The target was a bacterial DUF1203 domain-containing protein.

Target sequence: MNNFKLEALNHLDFEYLNDLSETELAENHIKKMKVDKFPGFPCRITLEDAGIGEMVFLLNYDFHNVNSPYRASGPVFLRANQLTKTYAQNEIPVMFNHRLLSIRGYSKDAMMVVADVSEGKFLKDKLLQILENPNIEYIHLHNAKPGCFNCTVKRI

Starting nanobody (VHH) binder, numbered sequentially along the chain: QVQLQESGGGLVQPGGSLRLSCAASGSIYRLFFMGWYRQAPGKQREQVATIADDGVPYYADSVKGRFTISRDNAKNTVYLQMNSLKPEDTAVYYCNAYFLDRSLNEEESWGQGTQVTVSS

Predicted complex (target, then binder):
């Protein structure tokens, strides 16, 4: 049985955002926003939807910074002043329960070897099944329709 | 196509109560959230409350303790019990639903709105 663990983004990589002026944010194409609806602002540091009244950053992140044709970047929301949330073995964040997920499995050479879609409700069993393929080194989860990166899944 | 039918608005005095309801019908596979937004003249629409299909509610700070959202999944209906109403609660209240349709498209739908007026 191949168990897994989801990895949220490391908050230490984003601490610099707290030191940027409004001018510097604009120069770097970073939006600082006050959350005005729930759900709608899924954080990649905690893998939780931000609550109404919280501050979030929207920025372009190099989520697949690799030497392969599958190198990619894209927008992510990050809740301000949050520590990286740790997830347990086979744990699925609650925020995926109301989302349709794109599942992208990659080899150690960062080539896509599997692609699938699942409702978050069924994601645990889908990931366990997919990870039976020994050619998969890691998985990326994206929001299926908008395409935005959420997190990495690793075998444990 | 999903349609949202609101009812229950009206005129009440400050301190009074109203109960809004909204029923969803149409091509729904899974109804994740139902809830309420409001818009006063000259102001931006704001979220008042929403409730997930597991019954977990979320409220704006301005209404916590005064408003209660609930949901009947069998009828695809959401309710908003509004107590201790204030003049600043005067607005058009819009039902909102976030769902997967039967083609598995993530969609958002809005009601036509119902007027709530709190005035002496």
């Amino acid at each position: 049985m191949n168990n897994f663990k989801l990895e949220a983004l490391n908050h230490l990589d984003f601490e610099y955002l707290n030191d940027l002026s409004e001018t510097e944010l604009a120069e770097n194409h970073i939006k600082k926003m006050k959350v005005d609806k729930f759900p709608g602002f899924p954080c990649r540091i905690t893998l939780e939807d931000a609550g109404i009244g919280e501050m979030v950053f929207l920025l372009n992140y190099d989520f697949h910074n690799v030497n392969s044709p599958y190198r990619a970047s894209g927008p992510v929301f990050l809740r301000a002043n949050q520590l990286t949330k740790t997830y347990a073995q086979n744990e699925i964040p609650v925020m995926f329960n109301h989302r349709l997920l794109s599942i992208r499995g990659y080899s150690k050479d960062a080539m896509m070897v599997v692609a699938d879609v699942s409702e978050g409700k069924f994601l645990k069993d889908k990931l366990l099944q997919i990870l039976e393929n020994p050619n998969i080194e890691y998985i990326h989860l994206h929001n299926a329709k908008p395409g935005c990166f959420n997190c990495t899944v690793k075998r444990i | 196509q999903v349609q949202l039918q609101e009812s229950g608005g009206g005129l009440v005095q400050p301190g009074g109560s109203l109960r809004l309801s909204c029923a969803a019908s149409g091509s729904i596979y899974r109804l994740f959230f139902m809830g309420w937004y409001r818009q006063a003249p000259g102001k931006q629409r704001e979220q008042v409350a929403t409730i997930a299909d597991d019954g977990v509610p979320y409220y704006a700070d301005s209404v916590k303790g005064r408003f209660t959202i609930s949901r009947d999944n069998a009828k695809n209906t959401v309710y908003l019990q509004m107590n201790s109403l204030k003049p600043e609660d005067t607005a058009v209240y819009y039902c909102n639903a976030y769902f997967l349709d039967r083609s598995l498209n993530e969609e958002e739908s809005w009601g036509q709105g119902t007027q709530v007026t709190v005035s002496s």

All structures and binding effects described here were predicted by computation, and none was measured experimentally.

Variant 1 combined Asn105→Gln and Glu106→Phe in the binder's CDR3. In the starting design, which served as the parent, Asn105 grazed target Lys145 and Glu106 hydrogen-bonded to the backbone of target Leu100. Predicted binding was greatly reduced, and no reliable complex was obtained. Phenylalanine's side chain cannot form that hydrogen bond, a plausible cost, although the substitutions were not separated.

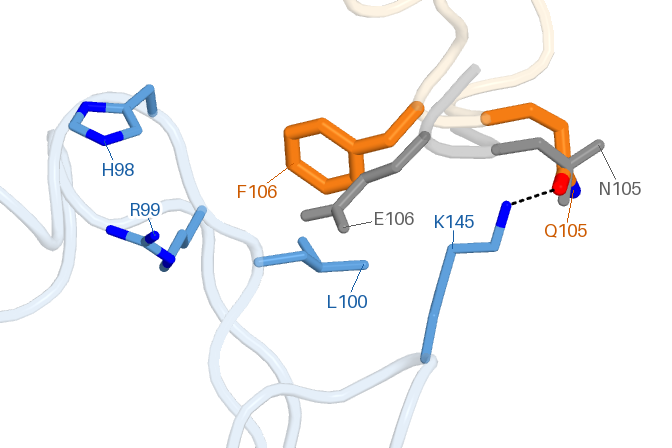
Glu106→Phe and Asn105→Gln near target His98, Arg99, Leu100 and Lys145, with old side chains in gray, new ones in orange and target residues in blue. In every panel, a dashed line is a polar contact in that particular model; some don't hold up in repeat predictions, and the text doesn't count them.

Variant 2 made the single substitution Tyr58→Phe in CDR2, where the tyrosine lay against target Phe38. Computed binding went down sharply, and the binder could not be placed with confidence. Only a hydroxyl had been removed, which suggested that this group mattered, though the parent's contacts did not show why.

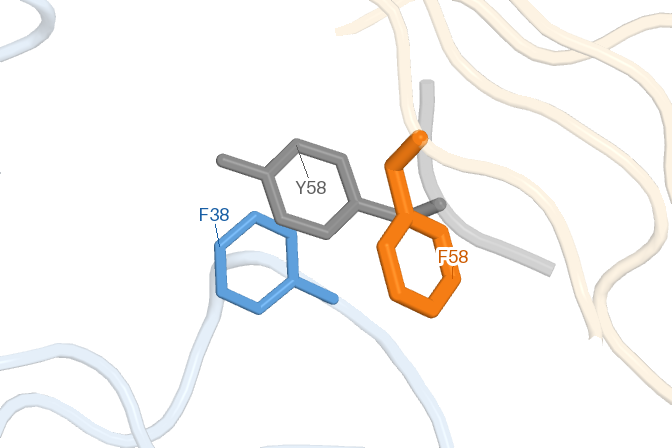
Tyr58→Phe beside target Phe38.

Variant 3 paired Tyr58→Trp, at the same contact with target Phe38, with Leu104→Gly at a CDR3 residue that brushed target Leu100. It ranked far lower than the parent and gave no dependable binding geometry. The larger ring may have fitted poorly, or glycine may have loosened the loop.

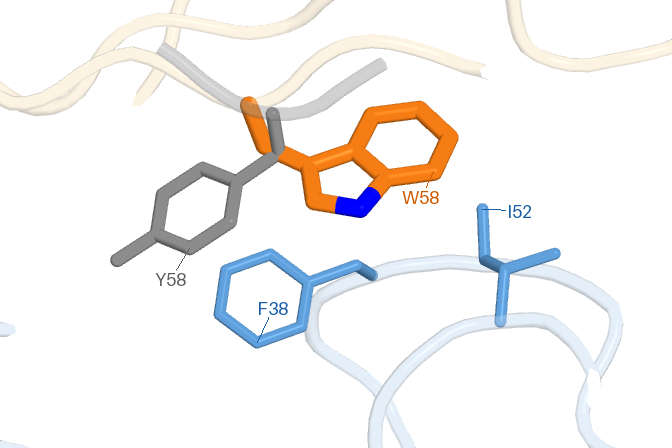
Tyr58→Trp with target Phe38 and Ile52.

Variant 4 carried Phe32→Trp in CDR1 and Val56→Lys in CDR2. Phe32 had rested on target His98, whereas Val56 had no consistent partner. Predicted binding was improved, and this variant became the parent. Trp32 covered both His98 and Arg99 of the target, and binder Leu100 gained contact with target Leu100. Binder Arg30 lost a hydrogen bond to the target Asn97 backbone, and framework Gln47 stopped packing against target Phe38. The broader indole ring was a plausible source of the gain, since Lys56 made no lasting contact, but neither substitution was tested alone.

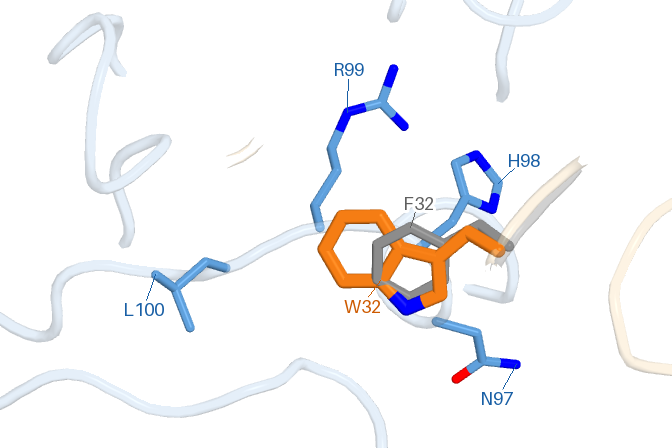
Phe32→Trp among target Asn97, His98, Arg99 and Leu100.

Variant 5 introduced Arg30→Lys in CDR1 and Thr50→Ile in CDR2. Arg30 had formed a salt bridge with target Glu119 while lying near the similarly charged target Lys121, and Thr50 had touched target Phe38. Computed binding went down. Ile50 kept its contact, but Lys30 lost the bridge and stayed near Lys121. Packing of binder Phe33 against target Phe38, and of binder Gln47 against target Lys37, also disappeared. The shorter lysine may have kept the repulsion without the attraction, although Ile50 could also have contributed.

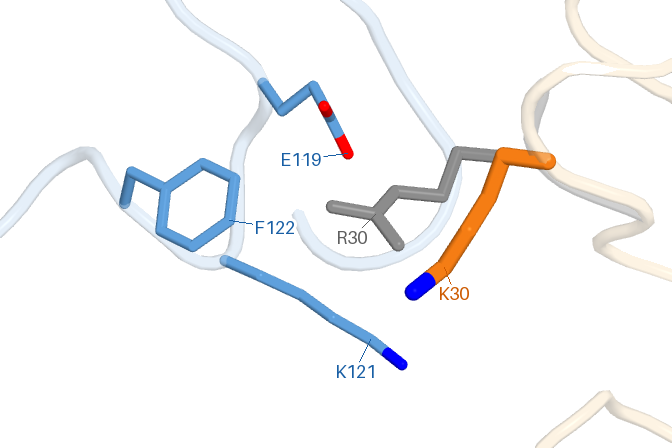
Arg30→Lys near target Glu119, Lys121 and Phe122.

In variant 6, Phe33→Val accompanied Tyr58→Phe. Phe33, in CDR1, had contacted target Phe38, Pro39 and His98, sharing Phe38 with binder Tyr58. The variant ranked far lower, with no trustworthy model of the complex. Valine probably could not span those partners, but Tyr58→Phe alone had already caused a large drop in the earlier parent.

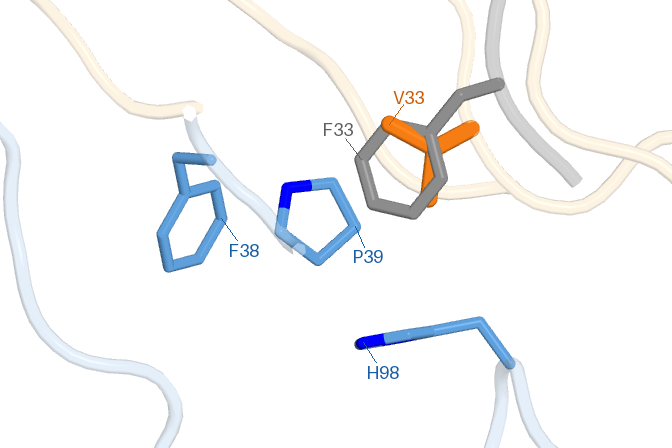
Phe33→Val with target Phe38, Pro39 and His98.

Variant 7 altered the same two neighbors of target Phe38 through Phe33→Ile and Tyr58→Leu. Predicted binding was strongly reduced. Ile33 still reached target Pro39 and His98, but neither new residue held Phe38. Binder Gln47 lost its contact with target Lys37 and its hydrogen bond to the Phe38 backbone, while binder Tyr98 picked up Pro39. Removing both rings appeared to dismantle much of the packing around Phe38.

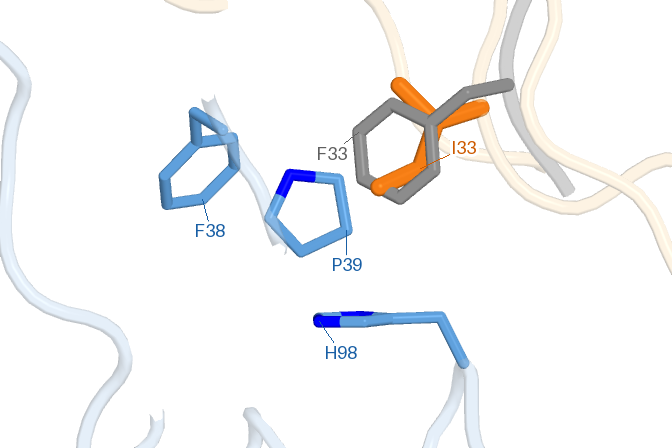
Phe33→Ile with target Phe38, Pro39 and His98.

Variant 8 joined Tyr58→Thr, facing target Phe38, with Tyr98→Val in CDR3, where the tyrosine had only skimmed target His98. Computed binding went down steeply. Thr58 still touched Phe38, and Val98 had no persistent partner. These modest contact changes did not explain the size of the drop.

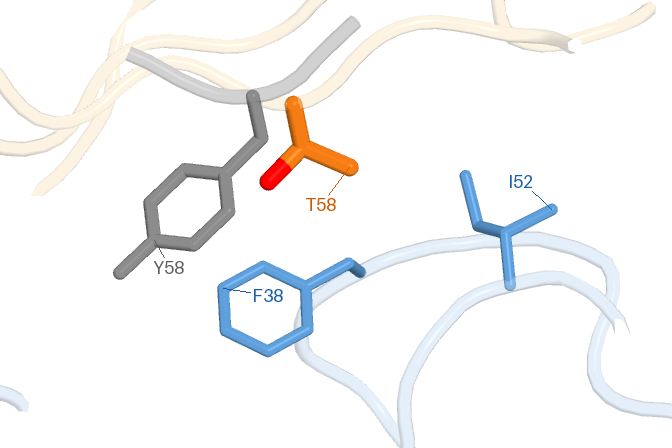
Tyr58→Thr beside target Phe38 and Ile52.

Variant 9 combined Arg30→Lys, at the salt bridge to target Glu119, with Tyr58→Trp, at the contact with target Phe38. It ranked far lower than the parent. Lys30 again lacked the bridge and remained near target Lys121, while Trp58 lay against target Ile52 instead of Phe38. Binder Tyr98 gained target Pro39, but binder Gln47 and Leu100 lost their packing with target Lys37 and Glu119, respectively. Disturbing two regions at once probably compounded the cost.

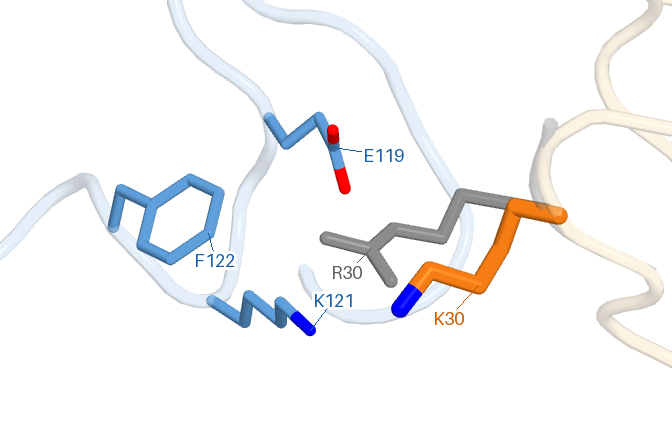
Arg30→Lys with target Glu119, Lys121 and Phe122.

Variant 10 contained only Phe33→Ile, replacing the ring that spanned target Phe38, Pro39 and His98. Predicted binding was reduced. Ile33 kept the latter two but missed Phe38. Binder Gln47 regained packing with Phe38, and binder Tyr58 added packing and a backbone hydrogen bond with target Ile52, apparently without making up for the lost ring. The larger drop in variant 7 suggested that Tyr58→Leu had carried a further penalty.

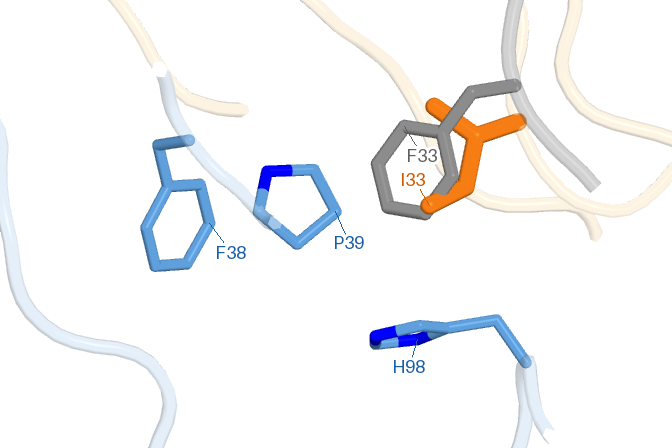
Phe33→Ile facing target Phe38, Pro39 and His98.

Variant 11 made two CDR1 substitutions, Tyr29→Trp and Trp32→Asp. Tyr29 had hydrogen-bonded to target Glu119, and Trp32 had covered target His98 and Arg99. Computed binding went down by a large margin. Trp29 found no stable partner, and Asp32 kept His98 but lost Arg99. Binder Asp32 and Asp53 both formed salt bridges with target Lys121. In CDR3, Tyr98 packed against target His98, Leu104 replaced binder Leu100 against target Leu100, and Glu106 lost its backbone hydrogen bond. The new charge pairs seemingly could not offset the lost packing and hydrogen bonds.

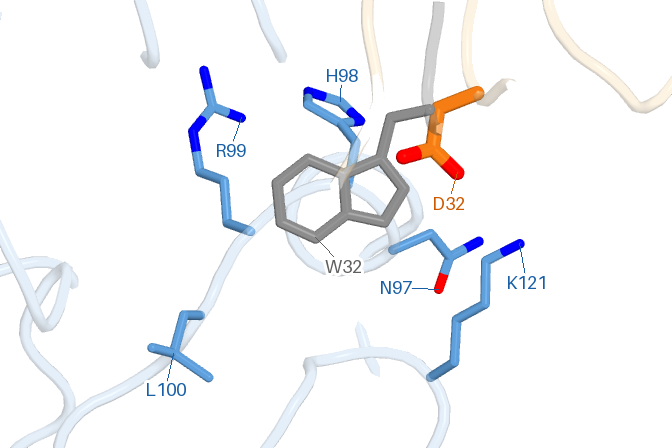
Trp32→Asp among target Asn97, His98, Arg99, Leu100 and Lys121.

Variant 12 carried Tyr29→Arg alone, exchanging the tyrosine that hydrogen-bonded to target Glu119. It ranked higher and became the parent, retaining Trp32 and Lys56. Arg29 lay against Glu119 and formed a salt bridge with it, although the contact between binder Leu100 and target Leu100 was lost. A long, positively charged side chain probably suited this carboxylate better than a neutral ring.

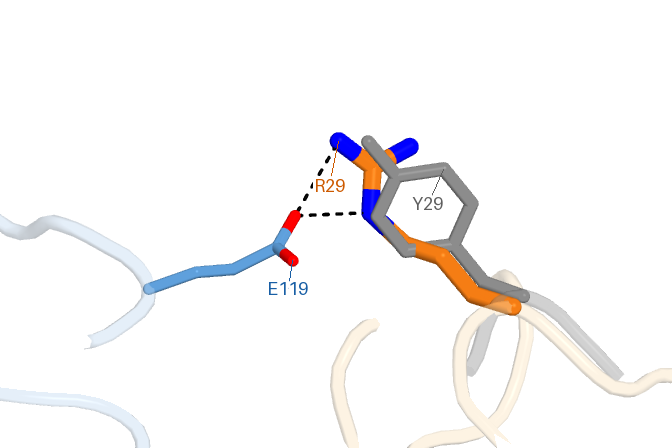
Tyr29→Arg beside target Glu119.

Variant 13 paired Trp32→Glu with Asn105→Tyr. In the new parent, Trp32 hydrogen-bonded to the target Asn97 backbone besides covering His98 and Arg99, and Asn105 hydrogen-bonded to target Lys145. Predicted binding was greatly reduced. The binder shifted, leaving Glu32 in marginal contact with His98 and Tyr105 without a regular partner. Binder Tyr98 now engaged target Lys37 and the Phe38 backbone, and binder Leu100 met target Pro39. Binder Arg29 and Arg30 lost their packing against target Glu119, and Arg29 lost its bridge. This was consistent with Trp32 anchoring the orientation, though Tyr105 may have contributed to the shift.

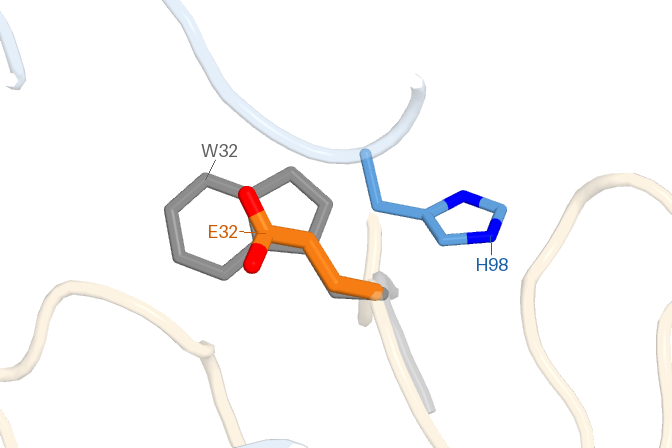
Trp32→Glu near target His98, with the old binder superimposed on the new pose.

Variant 14 isolated Tyr58→Trp at the contact with target Phe38. Computed binding went down. Trp58 again settled against target Ile52, and binder Arg29 lost its packing with target Glu119. Contact with Ile52 appeared to be a poor replacement for tyrosine's fit against Phe38.

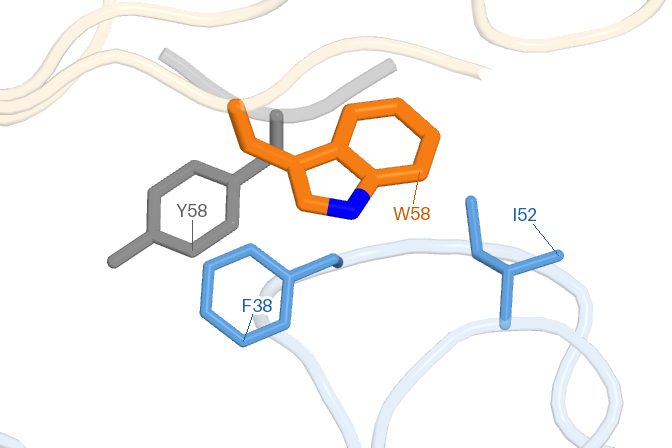
Tyr58→Trp near target Phe38 and Ile52.

Variant 15 introduced Arg30→Tyr and Trp32→Gln. Arg30 had provided packing and a salt bridge to target Glu119, and Trp32 had engaged target Asn97, His98 and Arg99. The variant ranked far lower, and its placement on the target was uncertain. Losing a positive charge and a broad ring together probably weakened the hold of CDR1, but their shares could not be resolved.

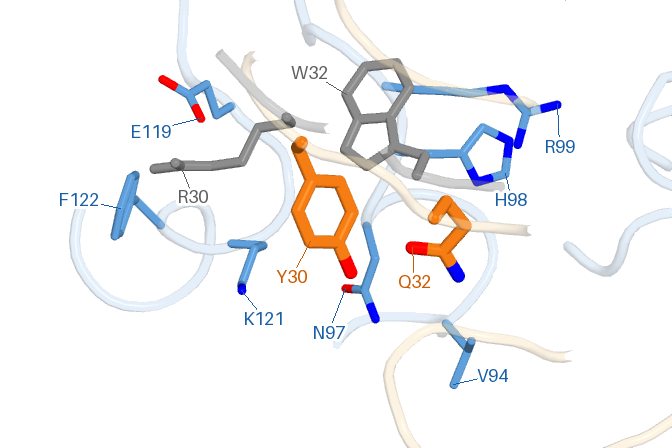
Trp32→Gln and Arg30→Tyr with target residues including Asn97, His98, Arg99, Glu119 and Lys121.

Variant 16 made Leu100→Arg in the binder's CDR3, where the leucine had rested against target Glu119. Predicted binding was sharply reduced. Arg100 touched Glu119 without forming a salt bridge, and binder Tyr98 gained packing with target His98. Binder Arg29 and Arg30 both lost their packing against Glu119, and Arg30 also lost its bridge. A third arginine may have crowded and repelled the two already there.

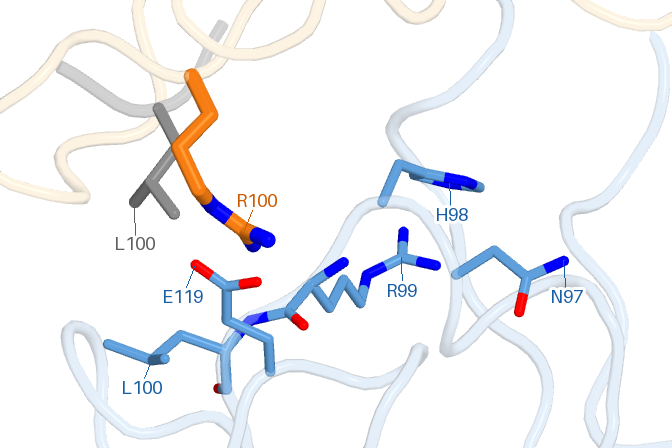
Binder Leu100→Arg among target Asn97, His98, Arg99, Leu100 and Glu119.

Variant 17 carried Asn105→Glu at the CDR3 residue that hydrogen-bonded to target Lys145. Predicted binding was essentially unchanged, and the parent was kept. Glu105 formed a salt bridge with Lys145, and binder Gln47 regained packing with target Phe38. The cost of drawing charged groups out of water may have cancelled the added attraction.

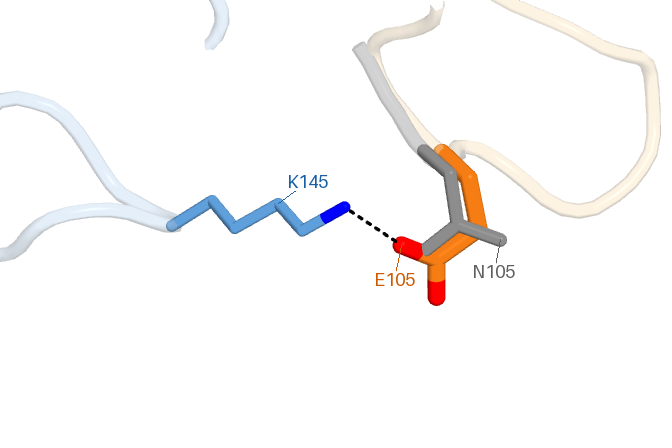
Asn105→Glu beside target Lys145.

The best design overall was variant 12, which carried Tyr29→Arg, Phe32→Trp and Val56→Lys. It ranked far higher than the starting design, and its interface was predicted with moderate confidence.

Final sequence: QVQLQESGGGLVQPGGSLRLSCAASGSIRRLWFMGWYRQAPGKQREQVATIADDGKPYYADSVKGRFTISRDNAKNTVYLQMNSLKPEDTAVYYCNAYFLDRSLNEEESWGQGTQVTVSS

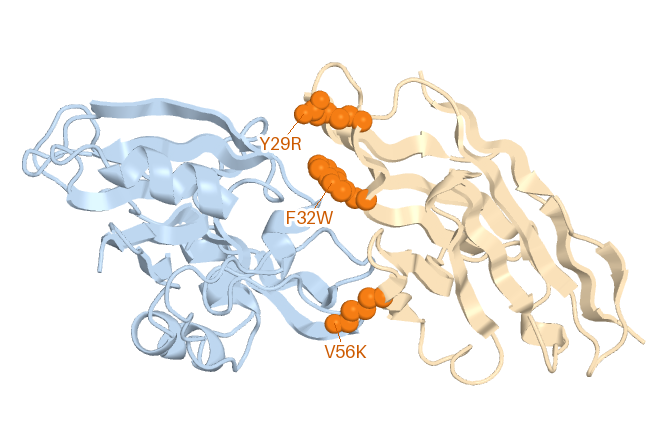
The final complex, with the target in pale blue, the binder in pale orange and side chains that differ from the start as orange spheres.

Taken together, the predictions favored a binder that engaged three parts of this target. At target Glu119, they favored arginines at binder positions 29 and 30, with an uncharged leucine at position 100. Along target Asn97 to Arg99, they favored tryptophan at binder position 32, offering a broad ring and a hydrogen-bond donor. Around target Phe38 and Pro39, they favored binder Phe33 and specifically tyrosine at position 58, supported by Gln47 and Thr50. Elsewhere, binder Glu106 held the backbone of target Leu100, and position 105 accepted either asparagine or glutamate opposite target Lys145. The preferences at positions 30, 32, 50 and 106 were less certain because they rested on paired substitutions, and Lys56 had no established role.

The predictions argued against shrinking binder Phe33, replacing Tyr58 even with another aromatic residue, exchanging Trp32 for a smaller polar or acidic one, giving up Arg30, or adding a third arginine near target Glu119. A new salt bridge was not sufficient in itself, and improved predicted binding only at Glu119, with the binder's main aromatic contacts left in place.